# Side-chain changes in a minibinder against a bacterial O-methyltransferase

The target was a bacterial O-methyltransferase.

Target sequence: MALLNWHEDFIVNLVSLVRPKIYVELGIYHCALFNRLVPFAEQLIGVDISTEAGKYMQQSSKTRFFNGTTQEFAEEVRGNTFQIDMLFIDADHSKEAVLQDFKDFFPFVAPHGLVLLHDTHPGNEQMIQPEWCGTAYLAIDELLREAGSSYELMTIPISPGLTICRKRQVQLAWQEK

Starting minibinder: SREEIRRAVRELLREAAEGLRRARTDEERMEVLEKFHERRREMFRRFGLSEEEQRYIEMIQNLVIIALDLMPR

Co-folded model of the target and the binder:
């Protein structure tokens, strides 16, 4: 069991219980996580700029590969009315890219749907390098400032980190705000 | 085997999640969690897992249970 990839075991177990209708993964690399989720979702969309990523994707009527940037995919789905029950942001690890992906896809997230963001708690200075966590962790402070009543965030502070975001439909009456 | 362990981890979680969903009182929730902890200890013995492996599985399962409790139905 590898601590660097603990998020994969966490996500598989969470998804096996949540059973999202539509799961979207931005940045699928070699589909190590993506393929493990196929039994537990109704539709799975993987987005990656690398054509090689698609070669690793399990062939299934449930799976779809989009070869392109996350911005290109956002443009393609702009006219669509689909709702994402769970979104995993894991493509470009820069602060700016993470924020852009969140902004582009958050409108498509279903009421009370989940957004997962990887690499949000690097354990040491080396992990800030682009090939590791990059600057993704810096996006969380900005997302917290912009949240208002639209979503809630929780960062699990076990390196390299995973942030769980829940999209809100309404404020709960007992929360008094 | 590694696959057998992964399947057991998911199965225990599914049973706990189902019990928590049905529980209507704090007492019923505590009963579900006590049973979950007991069955998890049995799984650790069955597979002969090291203390490090036990702590890892506990971390994953406890985080999933917490995440489920934060989500509305």
């Amino acid at each position: 069991m590898a601590l660097l990839n603990w998020h994969e075991d966490f996500i598989v177990n969470l998804v096996s219980l949540v059973r999202p209708k539509i799961y979207v993964e931005l940045g699928i690399y070699h589909c190590a996580l993506f393929n493990r989720l196929v039994p537990f979702a109704e539709q799975l969309i993987g987005v990656d700029i690398s054509t090689e990523a698609g070669k690793y994707m399990q062939q299934s009527s449930k799976t779809r590969f989009f070869n392109g940037t996350t911005q290109e995919f956002a443009e393609e789905v702009r006219g669509n009315t689909f709702q994402i029950d769970m979104l995993f942001i894991d493509a470009d690890h820069s602060k700016e890219a993470v924020l852009q992906d969140f902004k582009d896809f958050f409108p498509f997230v279903a009421p009370h749907g989940l957004v997962l963001l990887h690499d949000t708690h690097p354990g040491n200075e080396q992990m800030i390098q682009p090939e590791w966590c990059g600057t993704a962790y810096l996006a969380i402070d900005e997302l917290l400032r912009e949240a208002g009543s639209s979503y809630e965030l929780m960062t699990i502070p076990i390196s390299p980190g995973l942030t769980i975001c829940r999209k809100r439909q309404v404020q709960l009456a007992w929360q008094e705000k | 085997s590694r696959e057998e362990i992964r399947r057991a981890v998911r199965e225990l979680l599914r049973e706990a999640a189902e019990g928590l969903r049905r529980a209507r009182t704090d007492e019923e929730r505590m009963e579900v969690l006590e049973k979950f902890h007991e069955r998890r200890r049995e799984m650790f013995r069955r597979f002969g897992l090291s203390e490090e492996e036990q702590r890892y599985i506990e971390m994953i399962q406890n985080l999933v249970i917490i995440a489920l409790d934060l989500m509305p139905r």

Nothing was measured at the bench; every structure and every effect on binding is a model's prediction.

## Trial 1

Swapped into the starting binder, leucine 63 to isoleucine and valine 64 to isoleucine were predicted to impair binding severely. Both sat on the binder's third helix, where Leu63 had rested against target Trp6, Phe10 and Ile156, and Val64 against target Phe10, Asn13 and Leu14. The variant could not be placed reliably on the target. Extra bulk at 64 or earlier branching at 63 may have spoiled a close fit. The starting binder remained the working design.

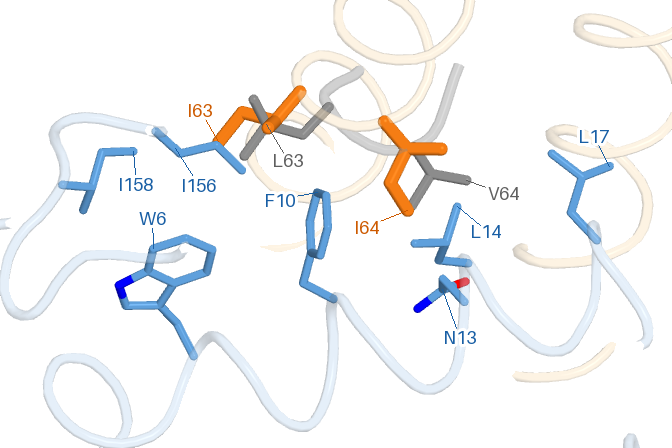
Binder leucine 63 and valine 64 to isoleucine (old side chains gray, new orange), with target residues including Trp6, Phe10 and Leu14 in blue. In every panel, a dashed line is a polar contact in that particular model; the text counts only contacts that most of the models share.

## Trial 2

Introduced together, phenylalanine 36 to leucine and alanine 67 to valine were a predicted improvement for binding. Binder Ala67 had reached only target Phe10, whereas valine also met target Leu14 and Ile164, as though its added methyl groups filled a hydrophobic hollow. Target Met154 passed from binder Leu70 to binder Ile66. Position 36, on the second helix, had no lasting contact in either form, so valine was the likelier cause, though it was not tested alone. Both changes entered the working design.

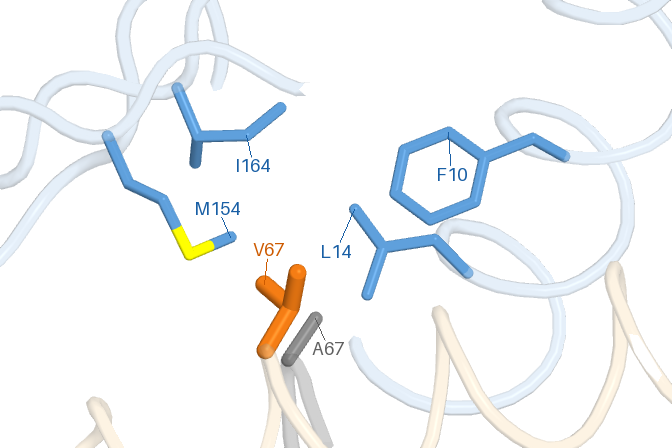
Binder alanine 67 to valine, beside target Phe10, Leu14, Met154 and Ile164.

## Trial 3

Valine 9 to alanine, leucine 13 to glutamine, proline 72 to threonine and arginine 73 to tyrosine likely made a looser binder than the working design. On the binder's first helix, Leu13 had lain against target Asn13 and Leu17; polar glutamine kept only Leu17. Binder Ala9 and Ile60 also lost touch with that asparagine, and Thr72 gave up the proline's contact with target His112. The gains, including a backbone hydrogen bond from binder Tyr73 to target Arg166 and a salt bridge from binder Arg6 to target Asp9, apparently did not compensate.

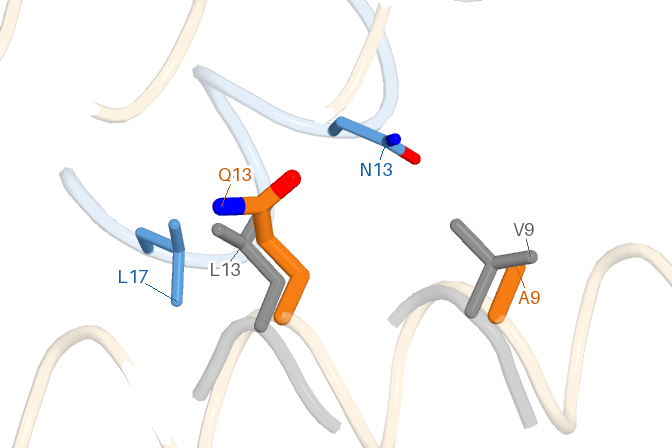
Binder leucine 13 to glutamine and valine 9 to alanine, near target Asn13 and Leu17.

## Trial 4

Within the binder, leucine 13 to isoleucine and glutamate 52 to leucine decreased the computed affinity. Isoleucine held target Leu17 but missed target Asn13, just as glutamine had. Since it is as hydrophobic as leucine, shape seemed to matter here. At binder position 52, only a glancing contact with target Met1 was lost.

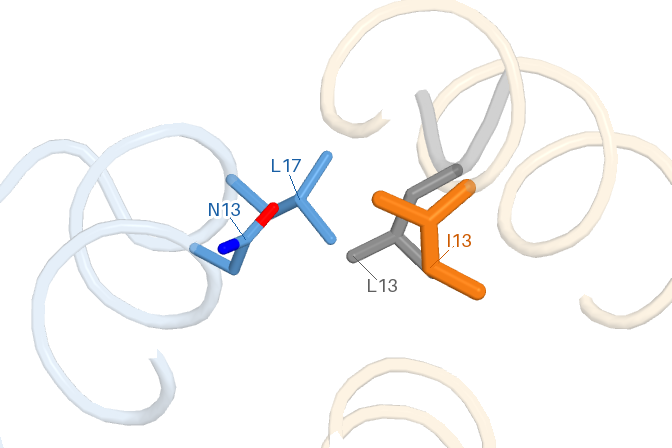
Binder leucine 13 to isoleucine, with target Asn13 and Leu17.

## Trial 5

Alanine 16 to valine, tyrosine 56 to lysine, leucine 63 to histidine and valine 67 to alanine produced much weaker predicted binding. Binder Tyr56 had leaned on target Trp6 and Asp9 and hydrogen-bonded to the aspartate. Lysine, despite its complementary charge, left Asp9 and lay against target Leu3 and Trp6. Binder His63 lost target Trp6, Ala67 only grazed target Leu14 and Ile164, and Val16 stayed off the interface. The damage could have come from several places along the third helix, and a salt bridge from binder Arg6 to target Asp9 did not rescue it.

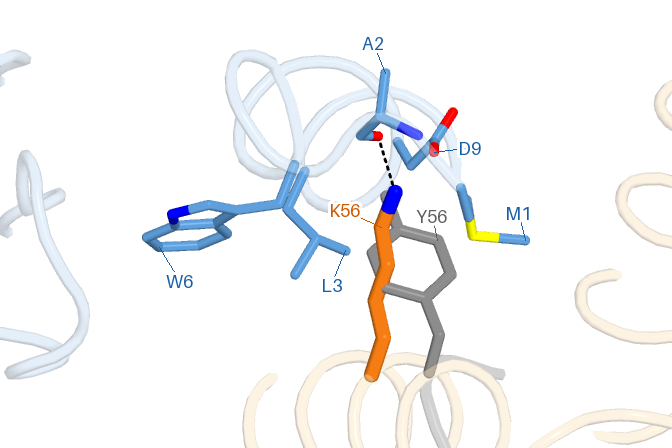
Binder tyrosine 56 to lysine, with target residues including Leu3, Trp6 and Asp9.

## Trial 6

In the variant carrying leucine 13 to phenylalanine, tyrosine 56 to alanine, methionine 59 to arginine and valine 64 to isoleucine, modelled recognition of the target was far poorer. No dependable binding geometry emerged. The changes removed the tyrosine's hydrogen bond, put a charge where binder Met59 had met hydrophobic target Ile158, and enlarged the binder side chains on either side of target Asn13. Any of these could have contributed.

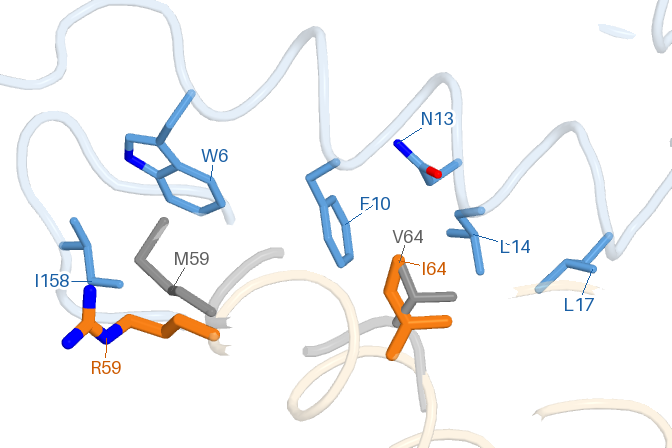
Binder methionine 59 to arginine and valine 64 to isoleucine, laid onto the earlier pose, with target residues including Phe10, Asn13 and Ile158.

## Trial 7

Placed in the working design, arginine 6 to phenylalanine and leucine 13 to valine were predicted to impair binding greatly. Binder Arg6 had sat near target Arg36, a like charge, and phenylalanine removed that pairing but merely brushed target Asp9. Binder Val13 kept target Leu17 and lost Asn13, repeating the earlier pattern, while binder Leu68 picked up target Leu17. These modest differences did not explain the size of the drop.

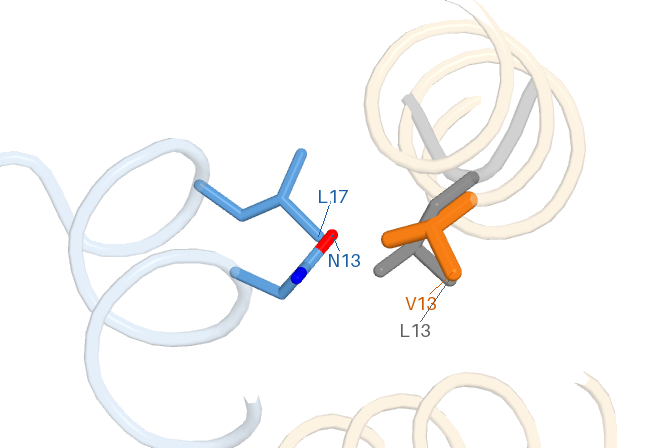
Binder leucine 13 to valine, beside target Asn13 and Leu17.

## Trial 8

Arginine 14 to leucine with leucine 63 to arginine was a predicted setback for binding. Binder position 14 touched target Leu17 either way, and binder Leu68 again joined it there. Binder Arg63 kept target Phe10 and Ile156 but lost Trp6. A long, charged side chain among these nonpolar groups was the more plausible culprit, since burying a charge without a partner is costly.

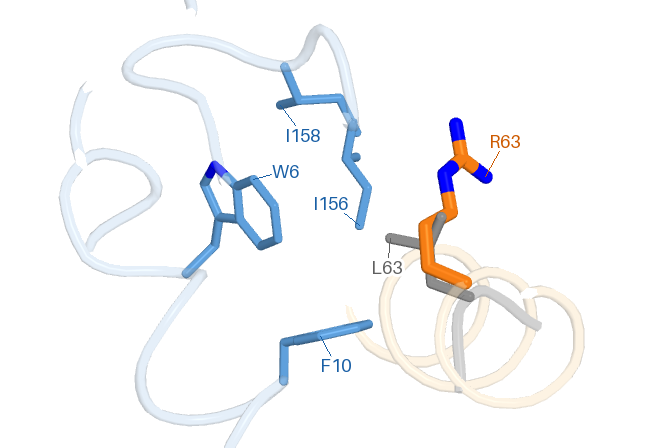
Binder leucine 63 to arginine, among target Trp6, Phe10, Ile156 and Ile158.

## Trial 9

Arginine 6 to tryptophan and methionine 71 to valine likely left the binder neither tighter nor looser. The new tryptophan lay against target Met1 and Asp9, and valine, in the binder's tail, preserved the methionine's contact with target Leu114. Trading away the like charge near target Arg36 thus brought no net benefit, and the working design stayed unchanged.

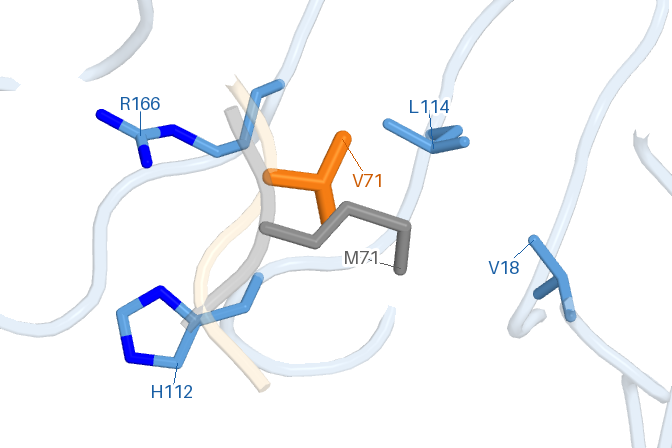
Binder methionine 71 to valine, near target Val18, His112, Leu114 and Arg166.

## Trial 10

Together, arginine 10 to methionine, tyrosine 56 to isoleucine, valine 67 to serine and leucine 68 to valine left the computed affinity about the same. The binder, however, docked differently. Its residue 10 moved from target Phe40 to Phe10, Asn13 and Leu14, and its residue 56 moved to target Met154 and Pro157. Binder Ser67 hydrogen-bonded to the backbone of target His112 and touched Leu114, while binder Val68 met target Val18. This said little about what the original pose would tolerate, and the variant was not kept.

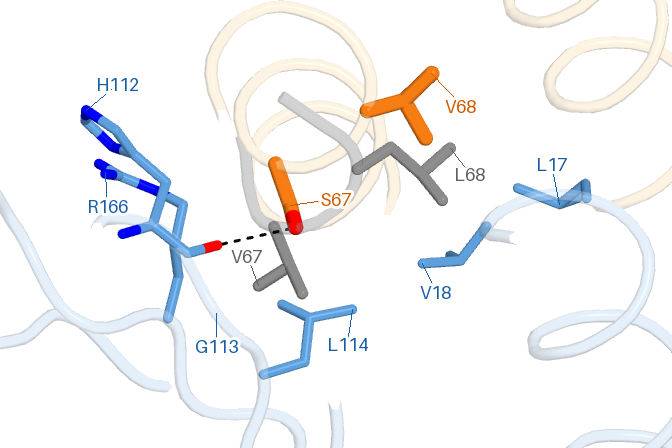
Binder valine 67 to serine and leucine 68 to valine, with the old binder laid onto the new pose and target residues including Val18, His112 and Leu114.

## Trial 11

Isoleucine 66 to histidine and methionine 71 to leucine produced tighter predicted binding. Binder His66 lay against target Met154 as isoleucine had. Binder Leu71 kept target Leu114 and added Arg166, which valine at this position had not reached. Leucine's forked tip may have seated the tail better, although the histidine could equally have contributed. Both changes were carried forward.

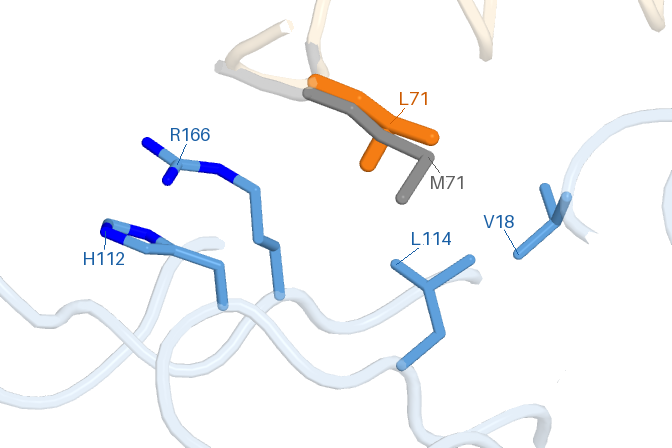
Binder methionine 71 to leucine, with target Val18, His112, Leu114 and Arg166.

## Trial 12

With alanine 8 to threonine, histidine 37 to arginine, leucine 63 to glycine and leucine 68 to isoleucine, modelled recognition of the target was better. Binder positions 8 and 37 had no persistent contacts before or after. Binder Ile68 added target Leu17 to the Leu14 contact that leucine had made, and binder Ala17 also settled against target Leu17, while binder Tyr56 slipped off target Leu3.

The surprise was binder Gly63, which surrendered target Trp6 and Ile156 and scarcely met Phe10. Glycine usually destabilizes a helix, but removing the side chain perhaps let this one sit more comfortably. That would fit the poor showing of variants with isoleucine, histidine or arginine here, though none isolated the position. All four changes joined the working design.

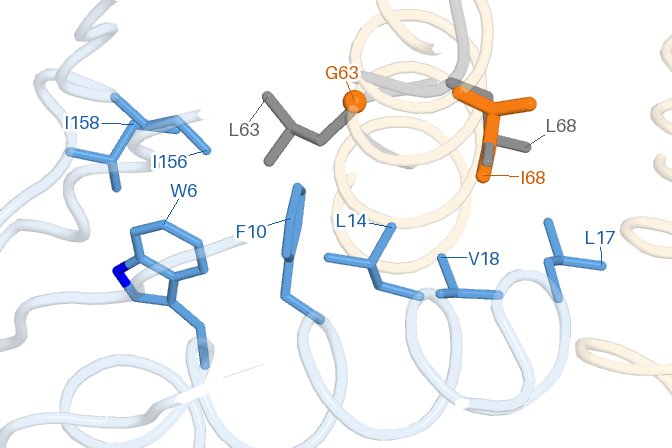
Binder leucine 68 to isoleucine and leucine 63 to glycine, with target residues including Trp6, Phe10, Leu14 and Leu17.

## Trial 13

Swapped into the working design, arginine 24 to glutamate and glycine 48 to arginine were not predicted to alter binding appreciably. Both lay in binder loops without stable target contacts, which probably explains why the new charges mattered so little. Binder Tyr56 regained target Leu3 to no evident effect, and the changes were left behind.

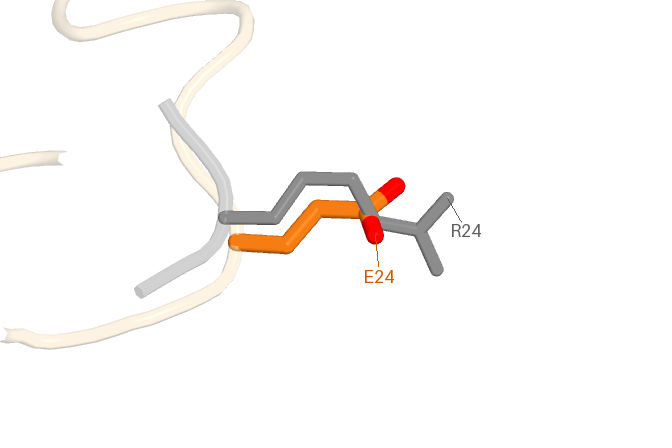
Binder arginine 24 to glutamate, with no target residue close enough to draw.

## Trial 14

Introduced as a set, arginine 10 to glutamine, valine 64 to threonine, valine 67 to alanine and isoleucine 68 to leucine were a major predicted setback. The model found no convincing placement for the binder. Threonine is shaped like valine but would bring a hydroxyl to the site beside target Phe10 and Leu14. The reversions at binder positions 67 and 68 probably thinned the packing on the same target helix, and binder Arg10 had been the contact to target Phe40.

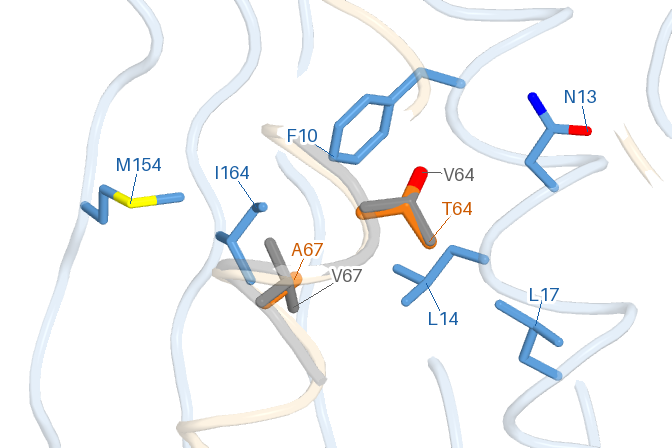
Binder valine 64 to threonine and valine 67 to alanine, with target residues including Phe10, Leu14 and Ile164.

## Trial 15

Arginine 6 to lysine, arginine 14 to lysine, valine 64 to alanine and isoleucine 68 to lysine likely made a far looser binder. Binder Ala64 kept target Asn13 and Leu14 but lost Phe10, as did the unchanged binder Val67. Binder Lys68 left target Leu14 for Leu17 and Val18, bringing a charge to a greasy surface. Binder Lys14 traded target Leu17 for a faint touch on Arg19, and Lys6 held nothing. The uncovering of target Phe10 looked like a substantial part of the loss.

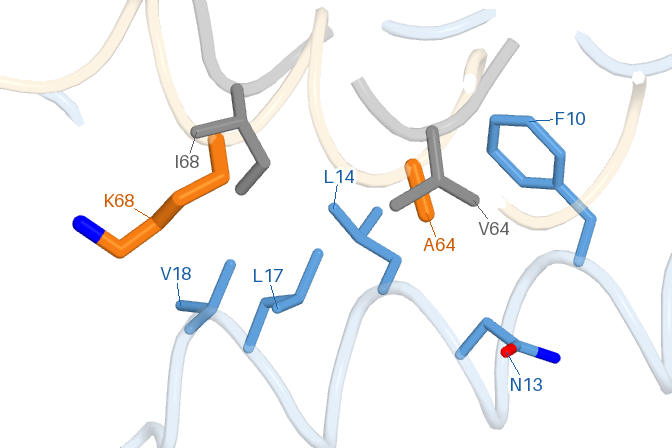
Binder valine 64 to alanine and isoleucine 68 to lysine, with target residues including Phe10, Leu14, Leu17 and Val18.

## Trial 16

Within the binder, arginine 2 to glutamate and leucine 12 to glutamine made essentially no difference to the computed affinity. Neither of these first-helix positions engaged the target before or after. The salt bridge from binder Arg6 to target Asp9 reappeared, again without an overall gain, and the working design stood.

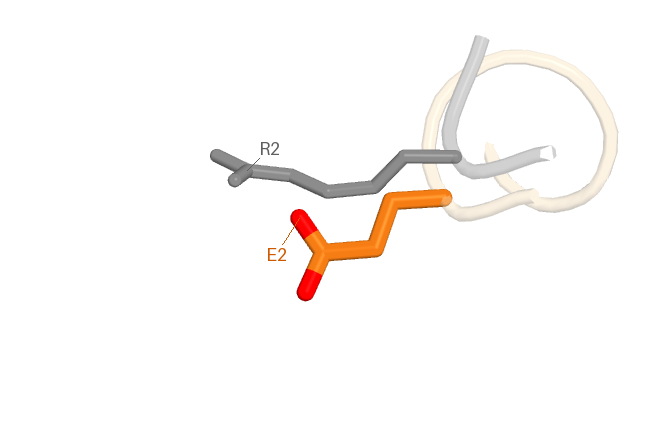
Binder arginine 2 to glutamate, too far from the target for any of its residues to be drawn.

## Trial 17

Arginine 6 to tryptophan and arginine 10 to tryptophan produced much weaker predicted binding. The pose shifted, with the ring at binder position 6 meeting target Leu3 and Ile158, and the ring at 10 leaving target Phe40 for Phe10, Asn13, Leu14 and Leu17. Binder Tyr56 moved to target Pro157, losing Trp6 and its hydrogen bond to Asp9, and binder Leu13 lost target Asn13. A new hydrogen bond from binder Arg14 to that asparagine did not make up for it. Tryptophan 6 had been tolerated in trial 9, so the ring at 10, or the pair together, probably displaced the third helix.

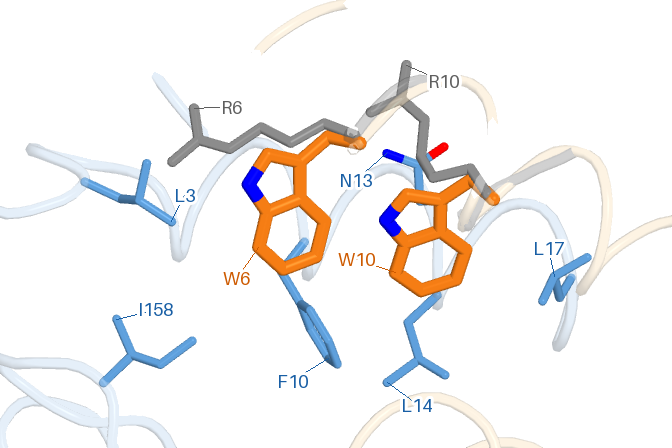
Binder arginines 6 and 10 to tryptophan, with the old binder laid onto the new pose and target residues including Leu3, Phe10, Leu14 and Ile158.

## Trial 18

In the variant with isoleucine 60 to leucine, valine 64 to serine, isoleucine 68 to threonine and leucine 71 to tyrosine, modelled recognition was far poorer. No trustworthy complex was obtained. Binder Ile60 had covered target Asp9, Phe10 and Asn13, and the other changes put hydroxyl groups where aliphatic side chains had met target Leu14, Leu17 and Leu114. Much of the hydrophobic face was probably compromised at once.

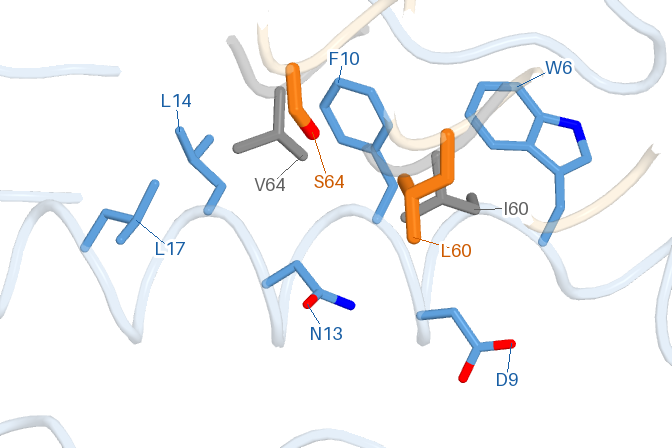
Binder isoleucine 60 to leucine and valine 64 to serine, laid onto the earlier pose, with target residues including Asp9, Phe10, Asn13 and Leu14.

## The final design and what the target wants

The best design was the one from trial 12, which also carried the changes from trials 2 and 11. It had a confidently modelled interface and was predicted to bind far better than the starting binder.

Final sequence: SREEIRRTVRELLREAAEGLRRARTDEERMEVLEKLRERRREMFRRFGLSEEEQRYIEMIQNGVIHVIDLLPR

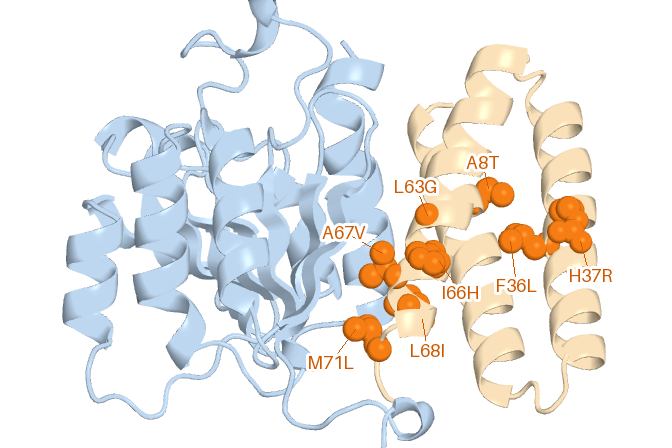
The final complex, with the target pale blue, the binder pale orange and the side chains that differ from the start as orange spheres.

The predictions favored a closely fitted aliphatic face on the binder's third helix, laid over target Phe10, Leu14 and Leu17 and built from Ile60, Val64, Val67 and Ile68. Every variant that replaced binder Val64, whether with something larger, smaller or polar, fared far worse, though always alongside other changes. At binder position 63, glycine was compatible with the best predicted binding, and bulky or charged replacements appeared only in poorer variants.

Around that core, the favored binder kept Tyr56 against target Trp6 and hydrogen-bonded to Asp9, Met59 on target Trp6 and Ile158, and Leu13 spanning target Asn13 and Leu17. Toward its far end, His66 met target Met154, Leu71 met target Leu114 and Arg166, and Pro72 met target His112.

The predictions argued against putting charged or polar groups into the core, reshaping binder Leu13, or placing large rings at binder positions 6 and 10 together. Charge reversals away from the interface offered nothing, and a salt bridge to target Asp9 never accompanied an improvement.